A tyrosine on a short helix of the target marks one end of this binding site, which runs across several strands to a pair of proline-bearing loops. The target is an (S)-ureidoglycine aminohydrolase cupin domain-containing protein from Chaetothyriales, and the binder is a 75-residue minibinder. Every structure here, and every gain, loss or tie, is computed rather than measured.

Target: MPVQHASKIAQYKVPNLPEAGPNVFFGDVLGNKRLTGSYFLLEGPDPSTPPKYPYDESGVLVKGELSIEDETGQKVHLTAGDVFFISEGSTVTFSTPKFALAYKTSNRAHSKL

Starting binder: MTLKEYEAKVNEAMALIKKAGKKGDEARIRELYRGIYAAEDELDPDSSKKEIDELHSKLNKAFKKGLKRAKKVNQ

In silico complex, binder last:
Amino acid sequence: MPVQHASKIAQYKVPNLPEAGPNVFFGDVLGNKRLTGSYFLLEGPDPSTPPKYPYDESGVLVKGELSIEDETGQKVHLTAGDVFFISEGSTVTFSTPKFALAYKTSNRAHSKL
Amino acid sequence: MTLKEYEAKVNEAMALIKKAGKKGDEARIRELYRGIYAAEDELDPDSSKKEIDELHSKLNKAFKKGLKRAKKVNQ
């Protein structure tokens, strides 16, 4: 389909990612073999440190607040509407004192393709 | 929804989180917590940010306490 969409309700229905912990929710919602859109939801206070990024990723915070710390020690603090970019090869730690919801786009194939 | 209605949902969620904590039900606690942020999407956009932040602070305290209790029950 030339245009894909997902209801905003999908952002609260992404599955738990158990290997990351009970507080981490993530799922692909649209895309193709080159680009994938996903929702990421983090419940504080436990942080999430994914494996080294095998792709580039751009995102926007939809709700709440999110801190991202990279391997250089740089830490950025985001609120709703703020955008971020994570380069392939980066190691980052996501954290929030309460709740964070982001939409992300990554240069990888959609998991259901 | 009005801020007053949202506050009522927060208070109800806090009570249910406490009950779920006593049962060791971490998944239910997290579901109730997420439910409040989902309900906030229906909140009147002109609602006081200060009052919303105060409600979030109360909710967060109940959430942390509920999770601590549930983890102890599951030990």
């Amino acid at each position: 389909m030339p245009v894909q969409h997902a209801s905003k309700i999908a952002q609260y229905k992404v599955p738990n990612l158990p290997e990351a912990g009970p507080n981490v929710f993530f799922g692909d919602v649209l895309g193709n073999k080159r680009l994938t859109g996903s929702y990421f939801l983090l419940e504080g206070p436990d942080p999430s440190t994914p494996p080294k990024y095998p792709y580039d990723e751009s995102g926007v915070l939809v709700k709440g607040e999110l801190s991202i710390e990279d391997e250089t020690g740089q830490k950025v603090h985001l609120t709703a509407g703020d955008v971020f970019f994570i380069s392939e090869g980066s190691t980052v730690t996501f954290s929030t004192p309460k709740f964070a919801l982001a939409y992300k786009t990554s240069n990888r194939a959609h998991s259901k393709l | 929804m009005t801020l007053k209605e949202y506050e009522a949902k927060v208070n109800e969620a806090m009570a249910l989180i406490k009950k779920a904590g006593k049962k060791g039900d971490e998944a239910r606690i997290r579901e109730l917590y997420r439910g409040i942020y989902a309900a906030e999407d229906e909140l009147d956009p002109d609602s006081s940010k200060k009052e919303i932040d105060e409600l979030h602070s109360k909710l967060n305290k109940a959430f942390k306490k509920g999770l601590k209790r549930a983890k102890k029950v599951n030990q």

The binder's second helix makes most of the initial contacts. Its R30 and R34 form salt bridges with target E43, its Y33 and Y37 lie against target F99, and its A38 and D41 meet that tyrosine, Y12. Each mutant is built from and compared with the reference, the best design so far. Note that position 63 is F in the binder and K in the target.

How do Y to R at position 37 and D to F at position 41 affect recognition of the target?

Result: Predicted recognition suffers badly, and the mutant has no reliable docking. In the reference, binder Y37 rests against target K63 and F99 and makes a backbone hydrogen bond to Y12, while binder D41 hydrogen-bonds to Y12 and pairs with K63. Adding a positive charge near that lysine while removing a negative one may cause repulsion.

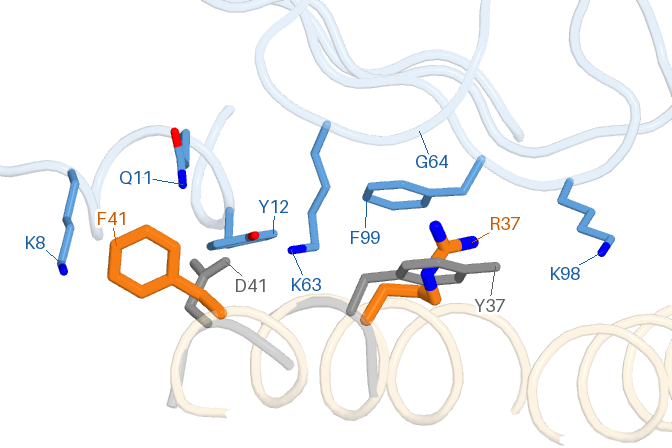
Y to R at position 37 and D to F at position 41, overlaid on the reference pose near target Y12, K63 and F99, with old side chains gray, new ones orange and target residues blue. The close-ups each come from a single predicted structure, whose polar contacts are dashed; the description keeps to bonds found in a majority of the models.

What do Y to K at position 37 and F to I at position 63 do to binding?

Result: They sharply impair predicted binding, leaving the pose uncertain. Binder F63 only grazes target E43 and G44, so suspicion falls more on position 37, where a flexible cation replaces a ring beside target K63.

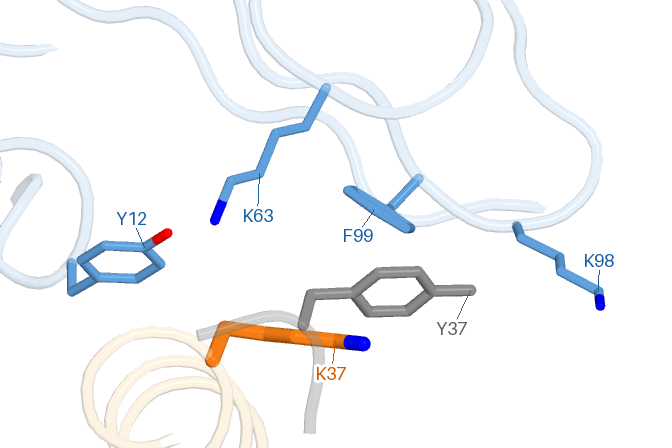
Y to K at position 37, with target Y12, K63, K98 and F99.

Do Y to K at position 37 and A to G at position 38 leave affinity intact?

Result: No, predicted affinity drops steeply, with no dependable pose. Besides the repeated lysine swap, glycine removes the methyl group that touches target Y12 and may loosen the helix. Either could be responsible.

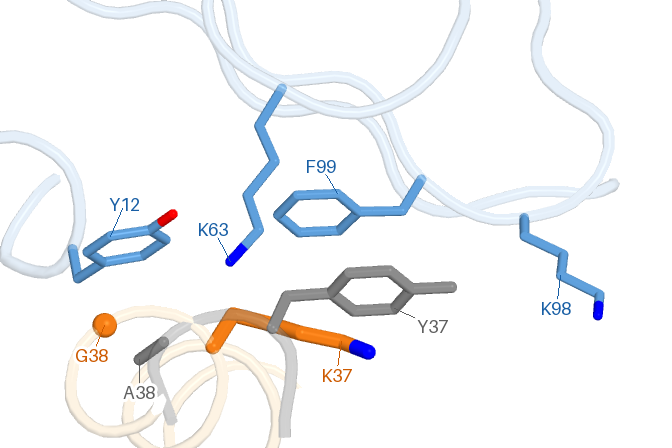
Y to K at position 37 and A to G at position 38, with target Y12, K63 and F99.

Is F to Y at position 63 favourable or unfavourable for binding?

Result: Unfavourable in the prediction, and the mutant cannot be placed with confidence. The swap adds just a hydroxyl to a ring that skims target E43 and G44. Such light contact does not explain the loss.

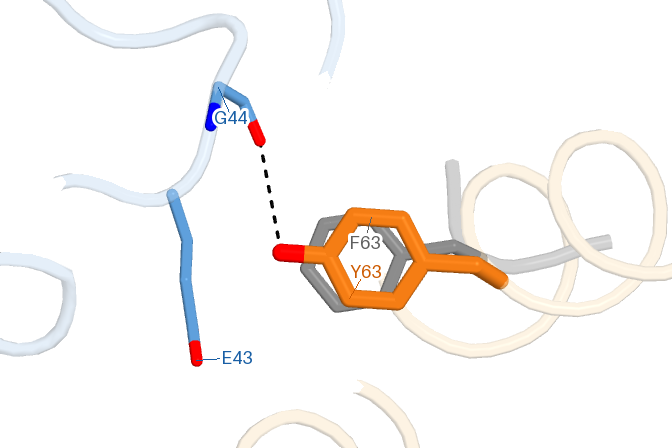
F to Y at position 63, with target E43 and G44.

How does R to T at position 30 affect recognition?

Result: Predicted recognition suffers greatly, and no convincing pose emerges. Binder R30, on the second helix, lies along target P22 and N23 and pairs its charge with E43. Threonine is short and neutral, so it probably can do neither job.

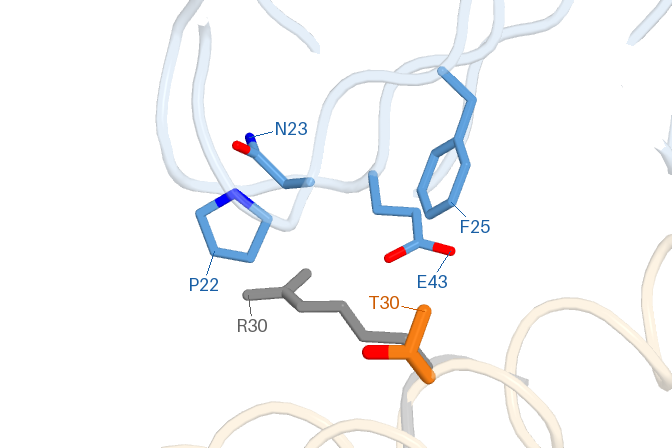
R to T at position 30, overlaid on the reference pose, with target P22, N23, F25 and E43.

What does D to L at position 41 do to binding?

Result: It enhances predicted binding, and this mutant becomes the reference. Leucine gives up the hydrogen bond to target Y12 and the salt bridge with K63, and nestles against K8, I9 and Y12 on the target's helix. Binder Y37 gains packing against Y12, although binder Y33 loses its hydrogen bond to the backbone of target K98. Covering this largely nonpolar patch seems to be worth more than the polar bonds.

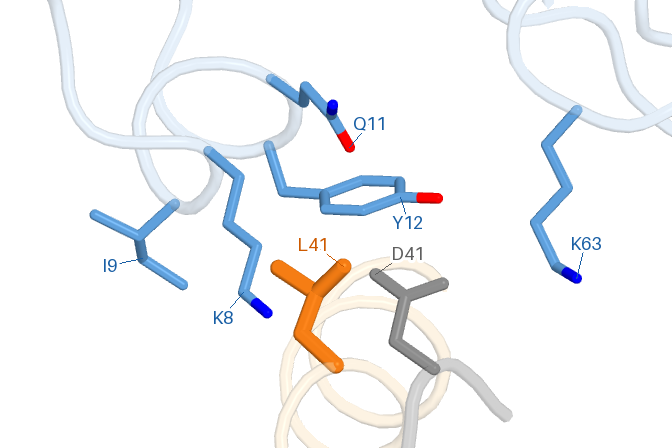
D to L at position 41, with target K8, I9, Y12 and K63.

Do R to S at position 30 and F to I at position 63 leave affinity intact?

Result: No, predicted affinity falls heavily and the docking is unresolved. Serine, like threonine, cannot supply arginine's salt bridge to target E43. That may be enough, though the binder also loses the F63 ring, which in this reference leans on the same glutamate.

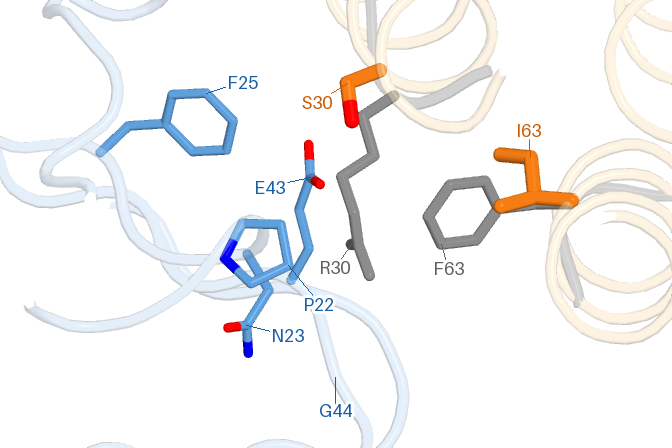
R to S at position 30 and F to I at position 63, overlaid on the reference pose, with target P22, N23, E43 and G44.

Is Y to Q at position 37 favourable or unfavourable?

Result: Unfavourable for predicted binding. Glutamine still touches target Y12 and F99 and trades packing against K63 for a hydrogen bond to it, while binder N60 loses contact with target K98. The new bond apparently cannot make up for a broad aromatic face.

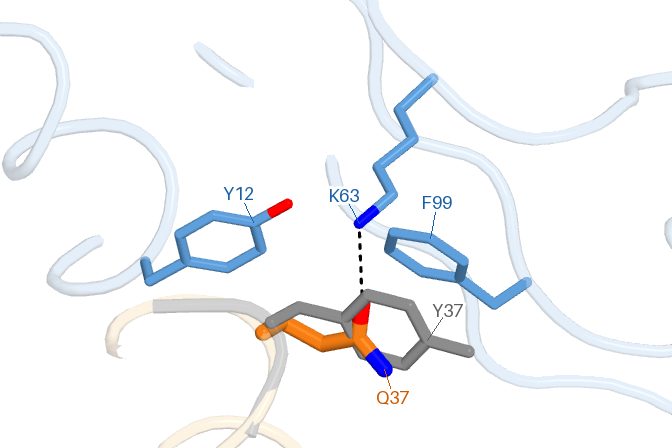
Y to Q at position 37, with target Y12, K63 and F99.

How do H to E at position 56 and N to F at position 60 affect recognition?

Result: Predicted recognition improves greatly, and both swaps enter the reference. On the binder's third helix, H56 has no lasting target contact, whereas E56 forms a salt bridge with target K63. Binder N60 reaches only target K98, whereas F60 spreads across G44, P97 and K98. Binder Y33 also regains its hydrogen bond to the K98 backbone. Charge pairing and a ring lying over the loops are both plausible gains, but their shares are unknown.

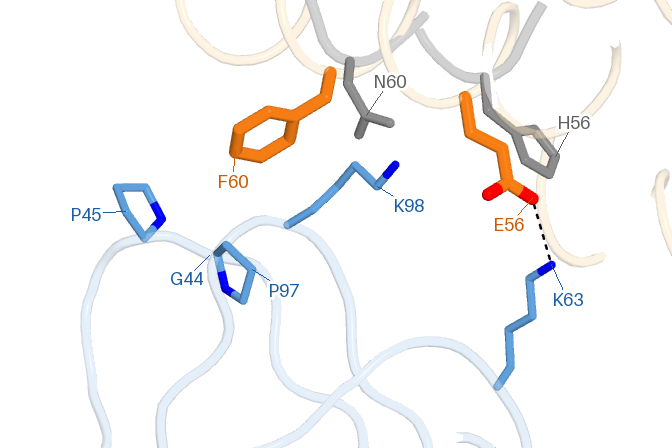
H to E at position 56 and N to F at position 60, with target G44, K63, P97 and K98.

What does Y to M at position 37 do to binding?

Result: It impairs predicted binding. Methionine keeps contact with target Y12 and F99 but misses K63. Elsewhere, binder Y33 loses its bond to the target K98 backbone and binder F60 leaves target G44, suggesting that the tyrosine helps seat the wider interface.

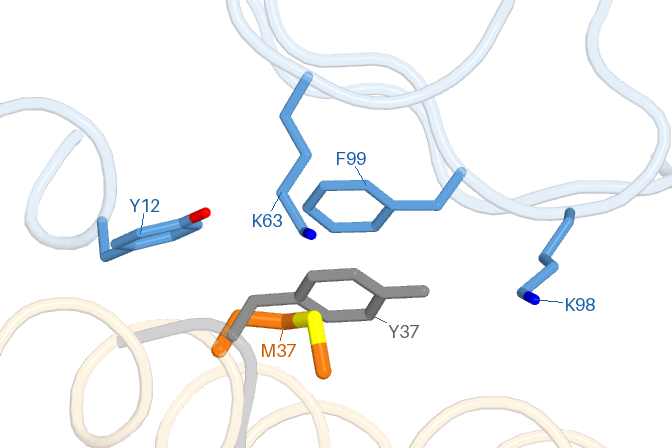
Y to M at position 37, with target Y12, K63, K98 and F99.

Do E to Q at position 40 and S to D at position 57 leave affinity intact?

Result: Predicted affinity actually increases, and the reference takes both swaps. On the second helix, binder E40's salt bridge with target K63 becomes a hydrogen bond from Q40. On the third, binder S57's hydrogen bond to target K98 becomes a salt bridge from D57, and binder E56 now pairs with K98 as well as K63. The negative charge may be better placed between the two lysines, though neither swap is tested alone.

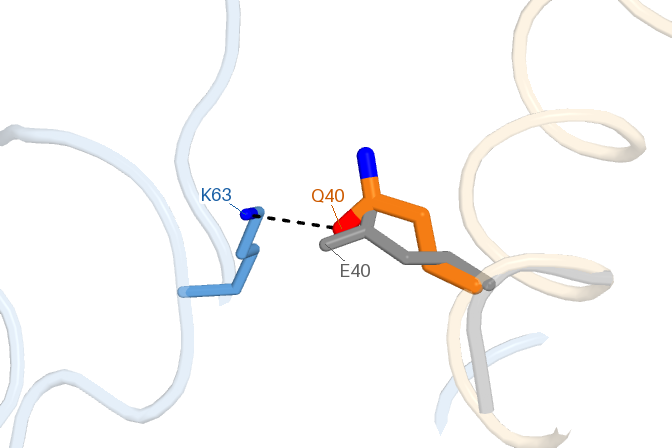
E to Q at position 40, with target K63.

Is E to G at position 56 favourable or unfavourable?

Result: Strongly unfavourable for predicted binding, with no trustworthy pose. Glycine removes the carboxylate linking target K63 and K98, and it may also weaken the binder's third helix.

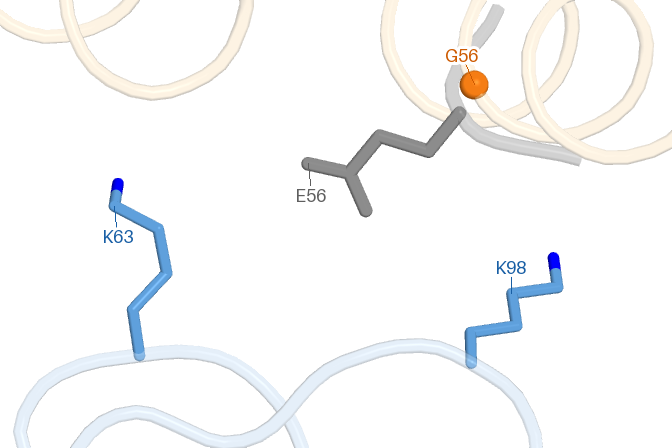
E to G at position 56, with target K63 and K98.

How does Y to M at position 37 affect recognition now that the reference carries Q40 and D57?

Result: Predicted recognition again suffers. This time methionine touches target Y12, K63 and F99, just as tyrosine does, yet binder Y33's bond to the target K98 backbone and binder F60's contact with target G44 disappear once more. Reaching the same neighbours seems not to replace the ring's rigid shape.

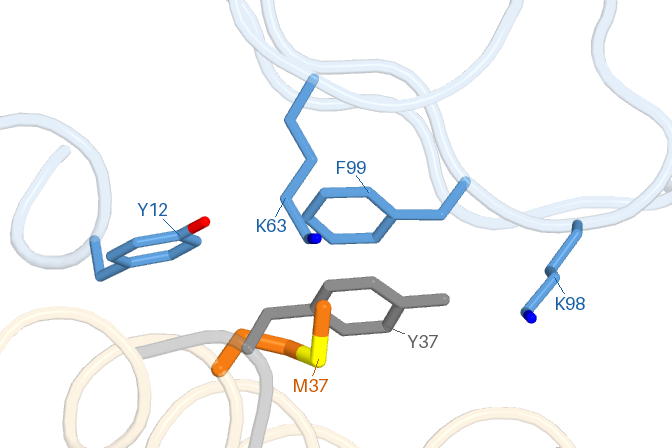
Y to M at position 37, with target Y12, K63, K98 and F99.

What do Q to N at position 40 and F to L at position 60 do to binding?

Result: They severely impair predicted binding. The shorter asparagine merely brushes target K63, losing the hydrogen bond, and leucine keeps K98 but lets go of G44 and P97. Binder Y33 also loses contact with target F99, and binder E56 loses its bridge to K98. Both new side chains appear to fall short, so neither can take sole blame.

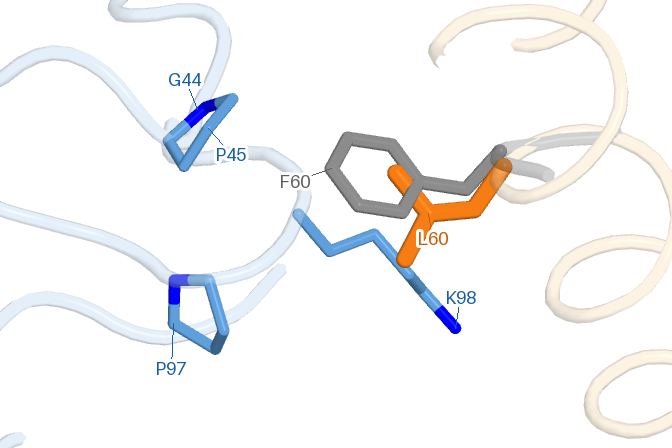
F to L at position 60, with target G44, P45, P97 and K98.

Do Y to I at position 37 and E to W at position 56 leave affinity intact?

Result: No, predicted affinity plunges, and the binder finds no settled placement. Branched isoleucine is probably a poor substitute for the flat ring among target Y12, K63 and F99, and bulky, neutral tryptophan cannot form salt bridges with K63 and K98.

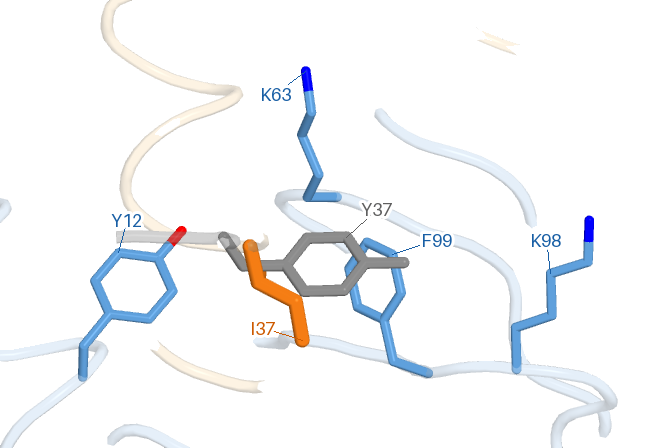
Y to I at position 37, with target Y12, K63, K98 and F99.

Are F to M at position 63 and K to M at position 64 favourable or unfavourable?

Result: Neither; predicted binding looks about the same, and the reference stays as it is. Binder F63's contact with target E43 gives way to a faint touch of M63 on G44. Binder M64 reaches target P45, where the lysine has no consistent partner. A small loss and a small gain may cancel at this edge of the site.

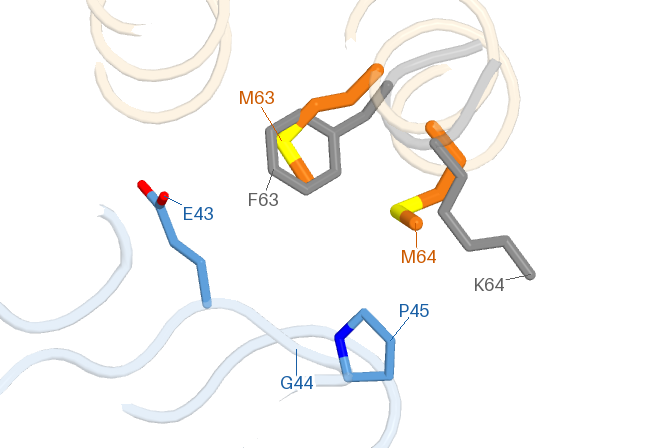
F to M at position 63 and K to M at position 64, with target E43, G44 and P45.

How do R to A at position 30 and A to L at position 38 affect recognition?

Result: Predicted recognition suffers greatly, without a credible pose. Alanine lacks the length and charge with which binder R30 engages target P22, N23 and E43. Leucine may also crowd target Y12, but this pairing cannot show that.

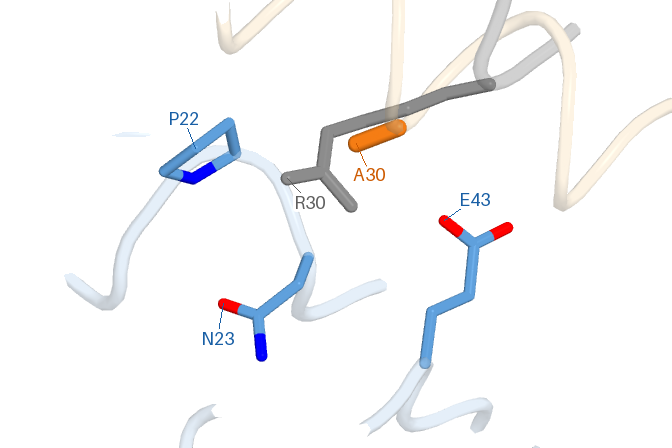
R to A at position 30, with target P22, N23 and E43.

The best design overall carries five swaps: D to L at position 41, H to E at position 56, N to F at position 60, E to Q at position 40 and S to D at position 57. It is predicted to bind far better than the start, with a confidently modelled interface.

Final binder: MTLKEYEAKVNEAMALIKKAGKKGDEARIRELYRGIYAAQLELDPDSSKKEIDELEDKLFKAFKKGLKRAKKVNQ

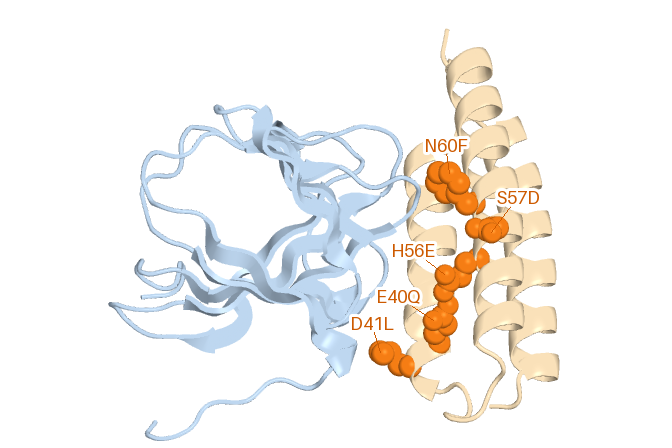
The whole final complex, with the target pale blue, the binder pale orange and side chains that differ from the start as orange spheres.

On the binder's second helix, the predictions favor a long, positive arginine at position 30 for target E43, tyrosine at 37 among target Y12, K63 and F99, and nonpolar leucine at 41 against the target's helix. Binder Y33 and R34 also carry the interface, though they are never varied. On the third helix, the predictions favor glutamate at 56 between target K63 and K98, and phenylalanine at 60 over the loops. Aspartate at 57, glutamine at 40 and a small alanine at 38 belong to the preferred design, but like F60 they are tested only alongside other swaps.

The predictions argue against short, neutral residues at binder position 30, against giving up the ring at 37 or the acid at 56, and against tyrosine at 63, although methionines at 63 and 64 together are tolerated. What they favor for this target is a binder that meets its glutamate and lysines with opposite charges and covers its aromatic residues and loops with closely fitting rings and nonpolar side chains.